Fitting a Nanobody to a Helical Face of a Moraxella Plasmid Stabilization Protein

A helical surface that mixes leucines and valines with acidic residues poses a chemical problem: a binder must cover the nonpolar side chains while accommodating carboxylates that are costly to take out of water. The target here, a plasmid stabilization protein from Moraxella, offers such a surface, and the binder is a nanobody of 120 residues. All the structures and outcomes that follow are computed, and none has been measured in the laboratory.

Target sequence: MYTIEFDPDYEQELEFILTGIVLDYTVAYAEKIVAIIDDTIQTLKHQPKLFAIYADVPMYRKFLIDGKYAIFYIANDDAKTVRIVHIFPAVRDLPYLLQ

Starting nanobody: QVQLQESGGGLVQPGGSLRLSCTASESIENLLMVGWYRQISGKERELVARILILRNYPDYSDSVKGRFTITRDNTKNTVYLQMNSLKRGDTAVYYCNAYIVRGSTLTEIWGQGTQVTVSS

Predicted starting complex, target first:
Amino acid sequence: MYTIEFDPDYEQELEFILTGIVLDYTVAYAEKIVAIIDDTIQTLKHQPKLFAIYADVPMYRKFLIDGKYAIFYIANDDAKTVRIVHIFPAVRDLPYLLQ
Amino acid sequence: QVQLQESGGGLVQPGGSLRLSCTASESIENLLMVGWYRQISGKERELVARILILRNYPDYSDSVKGRFTITRDNTKNTVYLQMNSLKRGDTAVYYCNAYIVRGSTLTEIWGQGTQVTVSS
Repeated sequence: MYTIEFDPDYEQELEFILTGIVLDYTVAYAEKIVAIIDDTIQTLKHQPKLFAIYADVPMYRKFLIDGKYAIFYIANDDAKTVRIVHIFPAVRDLPYLLQ
Repeated sequence: QVQLQESGGGLVQPGGSLRLSCTASESIENLLMVGWYRQISGKERELVARILILRNYPDYSDSVKGRFTITRDNTKNTVYLQMNSLKRGDTAVYYCNAYIVRGSTLTEIWGQGTQVTVSS
């Protein structure tokens, strides 16, 4: 079973996204998004390679949350870790943001 | 785990003022938002005011706009509710509330409450 790590960049990006959700929508929707993220990350503990390698930046794997947010992670088989690195709105400029 | 401690409640005459404080057991910069709810006797808790920490953005219920002001002091890990022009209808237990992001979780936290009584 893999250990989950969260980069500080991911946590700051998530806080920024959740702030926007509360402003534009509701706290309940923010809670829903976080719950979906958590459920998906718990699956990665047992299936770290569940999601495809992101072809534009192949060090990362990517999955979508609610079709609206892209989460990028690195599975390290030697360390038995899944490192959650970034979350962004699902926009077409993702390779630029990952630089 | 983060704890919230309210203070500043009490008895005040109509038209008077009080300032409530909510002190967090760790930096409020780590919180998504901090707010005040109140429970008027026999009713459900209702939002009074909240502040989104990252944006320093306050939001108020209609019943308190123009009379109440929510602010923060990061150096004291404290959020304040300045209550002016108090009315008998503001009598309630006031609760501090916060949300914190940790990894993949969003957790809601409540204080114990402080009584505000507006009476002559």

Residues are numbered sequentially along each chain, without an antibody numbering scheme. At the start, the nanobody's CDR1 lies against target Leu18, Thr19, Val22 and Val27, and CDR2 covers Phe16, Thr19, Val22 and Leu23. CDR3 stretches from target Phe6, Glu11 and Leu14 across to a helical segment running from Val27 to Asp38. Each round changes the nanobody and compares the result with the parent, the best design so far.

Round 1 makes two changes, L32F in CDR1 and G103P in CDR3. Leu32 packs against target Leu18 and Thr19, while the backbone of Gly103 forms a hydrogen bond to target Glu11. Predicted affinity rises, and this variant becomes the parent. Phe32 keeps the leucine's partners and extends to Glu15 and Val22. Pro103 rests on Phe6 and Glu11, with a backbone hydrogen bond now to Tyr10, although the binder's Ser104 loses its bond to target Asp38. The broad ring probably covers more of the helix, and proline may stiffen the loop, but their contributions cannot be separated.

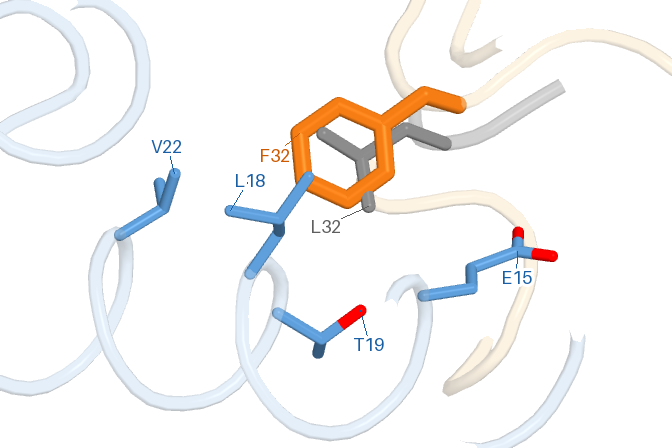
L32F beside target Glu15, Leu18, Thr19 and Val22, with the old side chain in gray, the new one in orange and target residues in blue. Here and below, any dashes link polar atoms that lie close in one sampled model; some don't hold up in repeat predictions, and the text doesn't count them.

Round 2 tests V101L in CDR3, where valine touches target Leu14 and Leu18. Predicted affinity rises again, and the change is carried forward. Leu101 keeps Leu18 and exchanges Leu14 for Glu15, while the binder's Leu52 gains contact with target Thr19. The longer side chain probably fits better against the stretch of helix that Phe32 also covers.

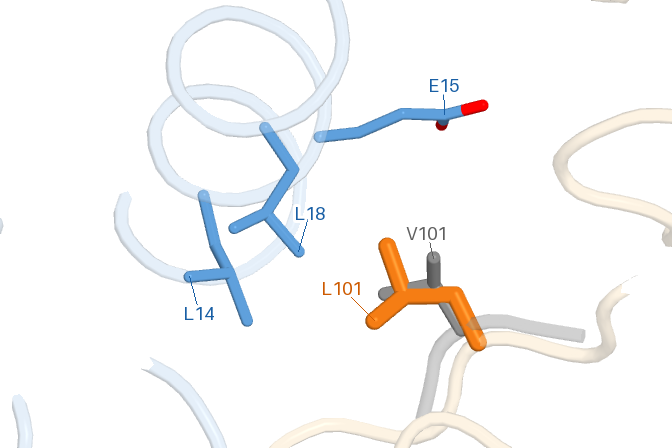
V101L with target Leu14, Glu15 and Leu18.

Round 3 introduces L54D in CDR2, replacing a leucine that lies against target Glu15 and Phe16. Predicted affinity holds about level, so the parent stays. Asp54 still touches Glu15, bringing like charges close, but no longer packs against Phe16. These contacts look unfavorable and do not explain the tolerance; perhaps water can still reach both carboxylates.

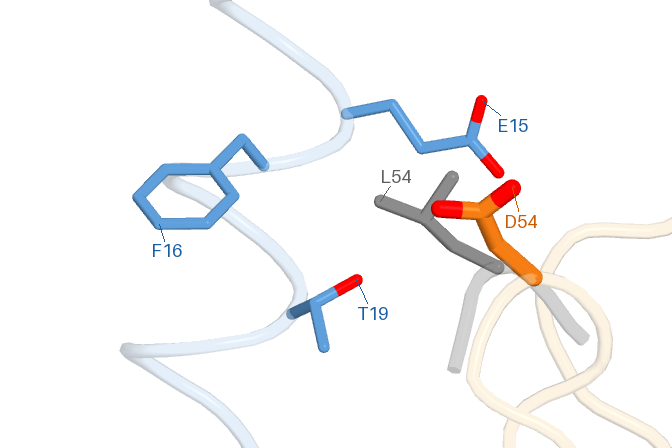
L54D with target Glu15, Phe16 and Thr19.

Round 4 turns to CDR3 with L106T. The leucine sits against target Ala30, Glu31 and Val34. Predicted affinity falls steeply, and the change is dropped. Thr106 reaches only Val34, and farther off the binder's Met33 and Leu52 lose target Val22 and Thr19, respectively. A new hydrogen bond from binder Tyr99 to target Glu31 does not compensate. Threonine is probably too short and polar to fill the leucine's place, and the distant losses suggest that this position helps seat the whole nanobody.

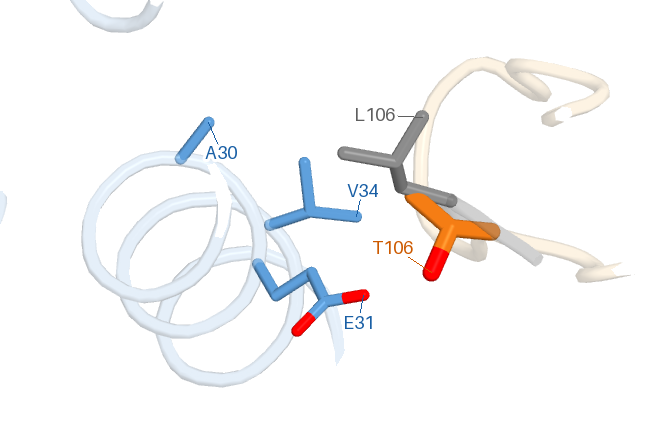
L106T with target Ala30, Glu31 and Val34.

Round 5 combines F32L and L106F. Phe32 spans target Glu15, Leu18, Thr19 and Val22, and Leu106 covers Ala30, Glu31 and Val34. The result is a large fall in predicted affinity. Leu32 only grazes the target, whereas Phe106 retains all the partners of the leucine it replaces. Hydrogen bonds appear from binder Arg55 to the backbone of target Phe16 and from binder Ser104 to target Asp38, without rescuing the design. Weaker packing at 32 is a plausible cause, though the ring at 106 may also be too bulky.

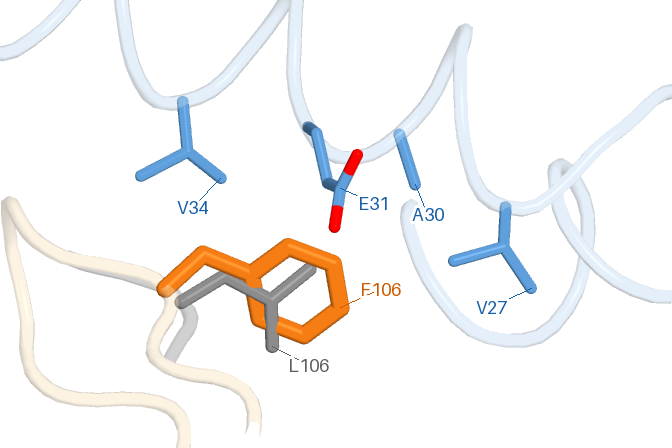
L106F with target Val27, Ala30, Glu31 and Val34.

Round 6 changes neighbors in CDR1, L31V and F32I. Leu31 only brushes target Glu15, while Phe32 lies along the helix from Glu15 to Val22. Predicted affinity falls far below the parent's. Val31 makes no lasting contact, Ile32 holds only Glu15, and the binder's Pro103 loses its contacts with target Tyr10 and Glu11. Isoleucine, which branches close to the backbone, probably cannot cover what the flat ring does, although L31V may share the cost.

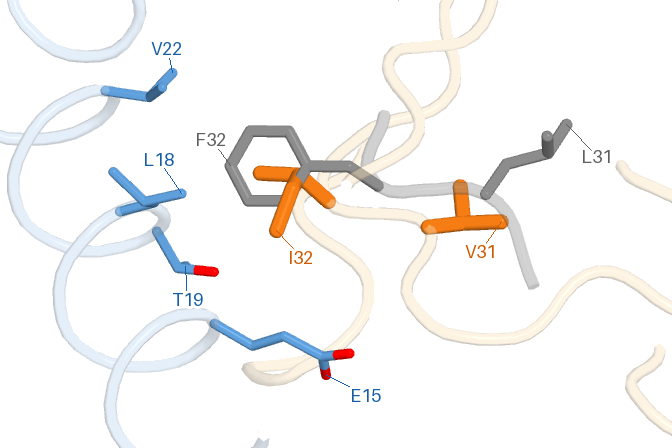
F32I and L31V with target Glu15, Leu18, Thr19 and Val22.

Round 7 brings together M33F, Y99V, S104G and L106G. In the parent, Met33 touches target Val22 and Val27, Tyr99 touches Val27 and Glu31, Ser104 meets Asp38, and Leu106 covers Ala30, Glu31 and Val34. Predicted affinity falls sharply. The variant cannot be placed reliably on the target, so no new contacts can be described. Trimming these CDR3 side chains probably removes much of the loop's grip, and the glycines may loosen it further.

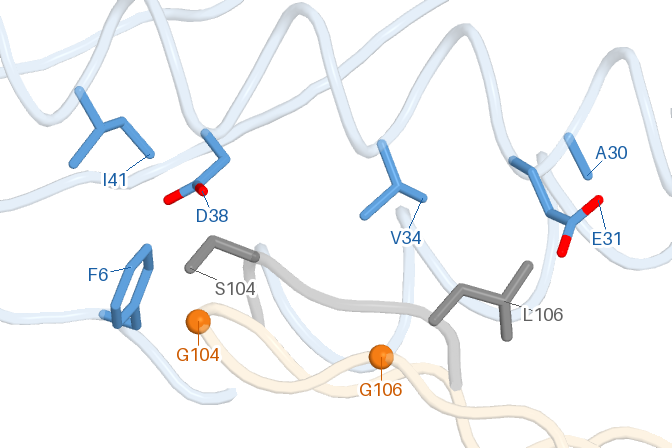
S104G and L106G, with the variant laid onto the parent's pose, beside target Phe6, Ala30, Glu31, Val34, Asp38 and Ile41.

Round 8 applies F32I, L54N, P103V and L106K. Phe32 and Leu54 pack on the target helix around Glu15, Pro103 meets Phe6, Tyr10 and Glu11, and Leu106 sits by Ala30, Glu31 and Val34. Predicted affinity falls a long way, and the binding arrangement becomes uncertain. Since position 54 tolerates aspartate, asparagine is a less likely cause than the changes at 32 and 106, but none is isolated here.

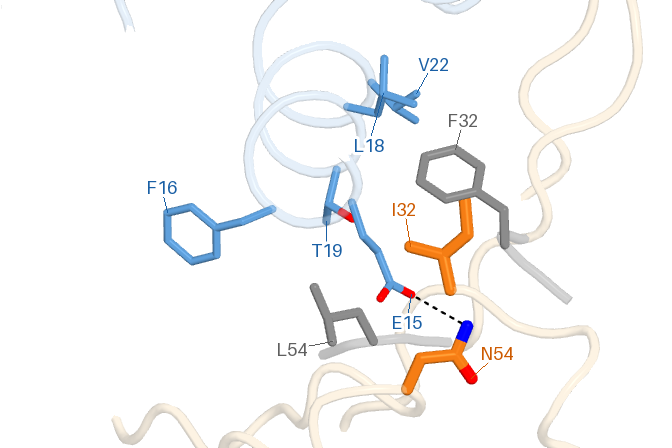
F32I and L54N with target Glu15, Phe16, Leu18, Thr19 and Val22.

Round 9 tries R55H, Y57S, P103Y and L106D. In CDR2, Arg55 skims target Phe16, Thr19 and Leu23, and Tyr57 packs against Leu23; Pro103 and Leu106 hold their CDR3 sites near target Phe6 and Val34. There is a steep fall in predicted affinity, with no dependable model of the complex. Aspartate at 106 would put a negative charge on nonpolar surface next to target Glu31, a likely penalty, though the other changes may contribute.

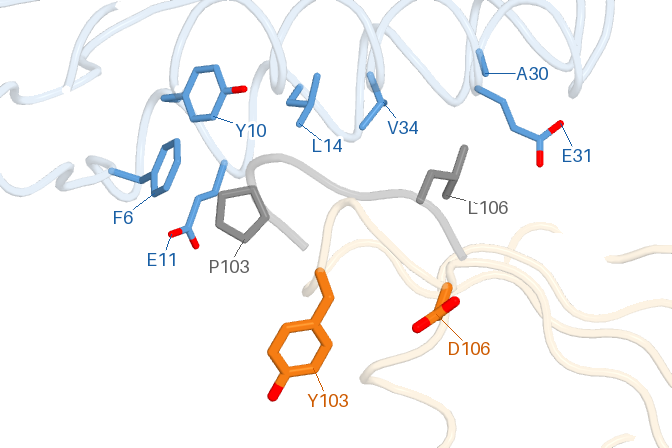
P103Y and L106D, with the variant laid onto the parent's pose, beside target Phe6, Tyr10, Glu11, Leu14, Ala30, Glu31 and Val34.

Round 10 pairs E29S in CDR1 with S104T in CDR3. Glu29 has no steady partner on the target, and Ser104 touches target Asp38. Predicted affinity is essentially unchanged, and neither change is kept. Ser29 also stays clear, while Thr104 adds contact with Phe6, presumably through its extra methyl group. That gain may be small, or offset by the binder's Tyr99 losing target Glu31.

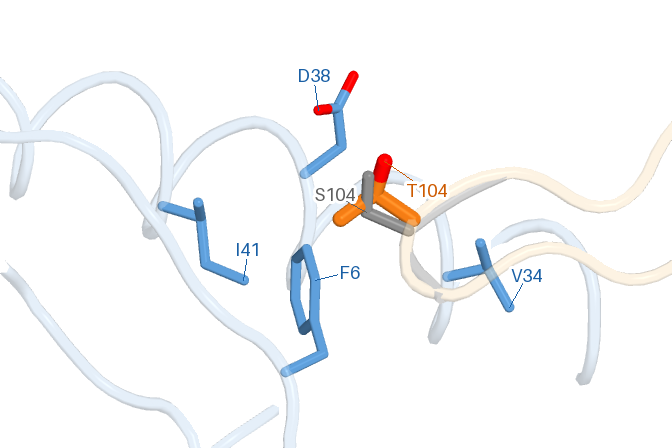
S104T with target Phe6, Val34, Asp38 and Ile41.

Round 11 makes L54S and L106K. Leu54 contacts target Glu15 and Phe16, and Leu106 contacts Ala30, Glu31 and Val34. Predicted affinity falls heavily, and no trustworthy arrangement emerges. Lysine might seem a good partner for Glu31, but it would also bring a charge against Ala30 and Val34. Given the tolerance of position 54 in round 3, this is the likelier source of the loss.

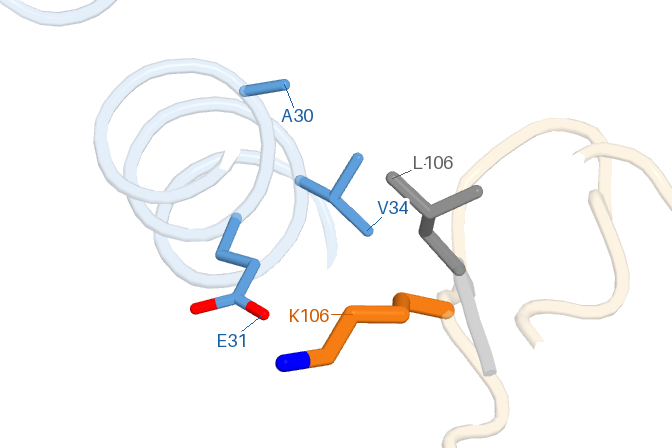
L106K with target Ala30, Glu31 and Val34.

Round 12 introduces M33I, R55I, R102G and S104T. Met33 packs against target Val22 and Val27, and Ser104 against Asp38. The arginines make only glancing contacts, Arg55 with target Phe16, Thr19 and Leu23 and Arg102 with Leu14. Predicted affinity rises, and all four changes pass into a new parent. Ile55 packs on Thr19, Thr104 adds Phe6, Ile33 keeps only Val22, and Gly102 remains marginal. The binder's Tyr99 and Pro103 give up target Glu31 and Glu11, respectively. Removing long, charged side chains that pack poorly may be the benefit, especially as S104T brings no clear gain in round 10, but no single change can be credited.

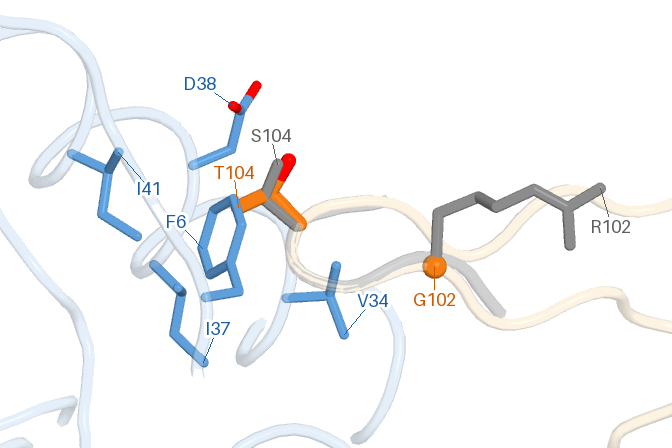
S104T and R102G with target Phe6, Val34, Ile37, Asp38 and Ile41.

Round 13 tests P103I and L106R. Pro103 packs on target Phe6 and hydrogen bonds through its backbone to Tyr10, while Leu106 still covers Ala30, Glu31 and Val34. Predicted affinity falls drastically, and the variant's position on the target is unresolved. Arginine probably suits the site at 106 as poorly as lysine does, and losing proline may also alter the loop's shape.

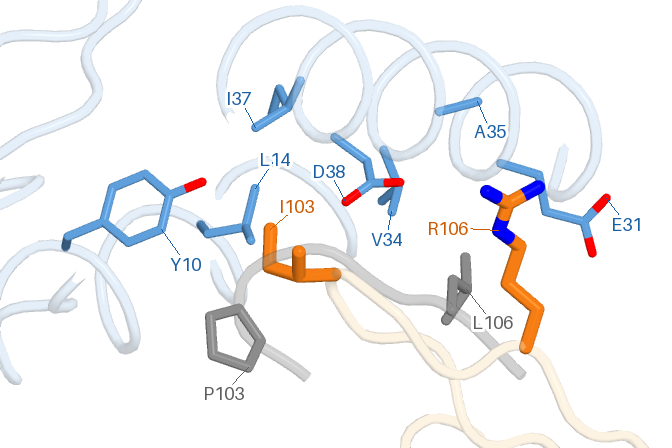
P103I and L106R with target Tyr10, Leu14, Glu31, Val34, Ala35, Ile37 and Asp38.

Round 14 combines I33M with Y57H. Ile33 touches target Val22, and Tyr57 touches Leu23. Predicted affinity stays about the same, so the parent is retained. Met33 regains Val27, and His57 keeps Leu23. Both positions appear to allow some latitude, provided a side chain still reaches the nonpolar surface.

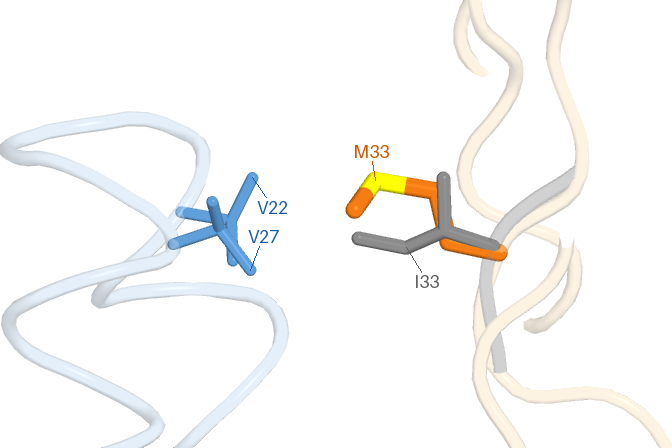
I33M with target Val22 and Val27.

Round 15 makes F32Y and T105V. Phe32 covers target Glu15, Leu18, Thr19 and Val22, whereas Thr105 scarcely reaches Val34. Predicted affinity falls by a wide margin. Val105 remains peripheral. Tyr32 packs on Glu15 and Leu18 and forms hydrogen bonds to Thr19 and the backbone of Leu18 and Thr19, but loses Val22. The new bonds may not repay the cost of removing water from the hydroxyl and disturbing the ring's fit, though T105V could also matter.

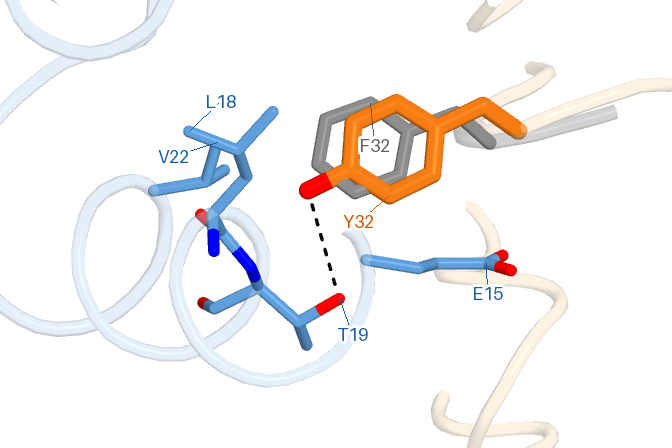
F32Y with target Glu15, Leu18, Thr19 and Val22.

Round 16 pairs I55R with L101P. Ile55 packs against target Thr19, and Leu101 against Glu15 and Leu18. Predicted affinity falls, though less severely than in the previous round. Arg55 preserves the Thr19 contact, but Pro101 loses Leu18 and barely reaches Glu15. The lost packing at 101 is the more visible explanation and agrees with round 2; the restored charge at 55 may add to it.

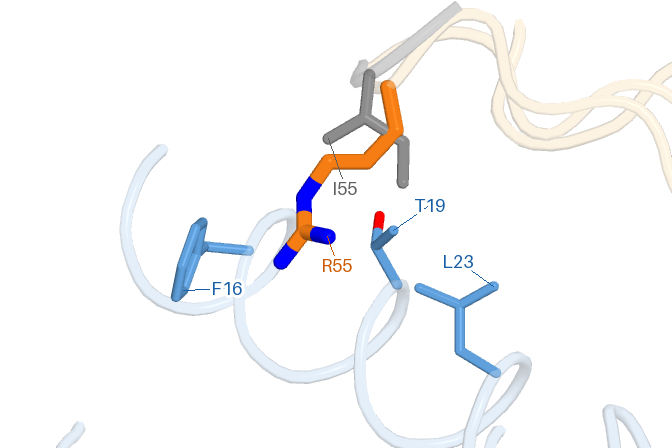
I55R with target Phe16, Thr19 and Leu23.

Round 17 applies I33K, Y99S, T104G and T105A. Ile33 rests on target Val22, Tyr99 on Val27, and Thr104 on Phe6 and Asp38, with Thr105 just brushing Val34. Predicted affinity falls sharply, leaving no reliable picture of the interface. A charge beside Val22 and smaller side chains along CDR3 probably weaken several patches at once.

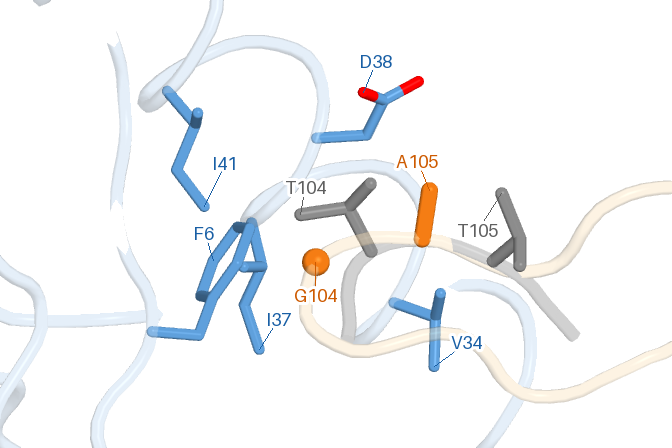
T104G and T105A with target Phe6, Val34, Ile37, Asp38 and Ile41.

The best design is therefore the parent from round 12, carrying L32F, M33I, R55I, V101L, R102G, G103P and S104T. Its predicted affinity is far above that of the starting nanobody, and its interface is modelled with confidence.

Final nanobody: QVQLQESGGGLVQPGGSLRLSCTASESIENLFIVGWYRQISGKERELVARILILINYPDYSDSVKGRFTITRDNTKNTVYLQMNSLKRGDTAVYYCNAYILGPTTLTEIWGQGTQVTVSS

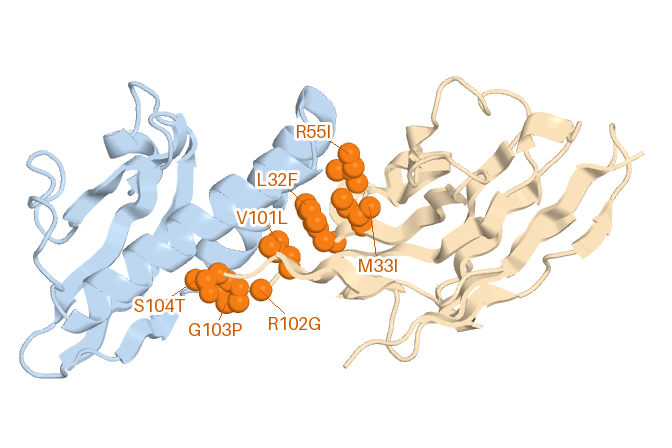
The whole final complex, with the target in pale blue, the nanobody in pale orange and side chains that differ from the start as orange spheres.

The predictions favor closely fitted nonpolar side chains on this target, despite its acidic residues. The clearest evidence is for leucine at binder position 106, against target Ala30, Glu31 and Val34, and leucine at 101, against Glu15 and Leu18, since each position is tested alone. Phenylalanine at 32, spanning target Glu15 to Val22, is supported consistently, though always alongside other changes. The binder's Pro103 and Thr104 cover target Phe6, while Ile33, Leu52, Ile55, Tyr57 and Tyr99 cover the surface from target Thr19 to Val27.

There appears to be room for variation at binder positions 29 and 54, for methionine at 33, histidine at 57 and serine at 104. The predictions discourage small or charged residues at 106, other side chains tried at 32, and wholesale trimming of CDR3. Above all, they argue against giving up good packing for an extra hydrogen bond or an apparently complementary charge.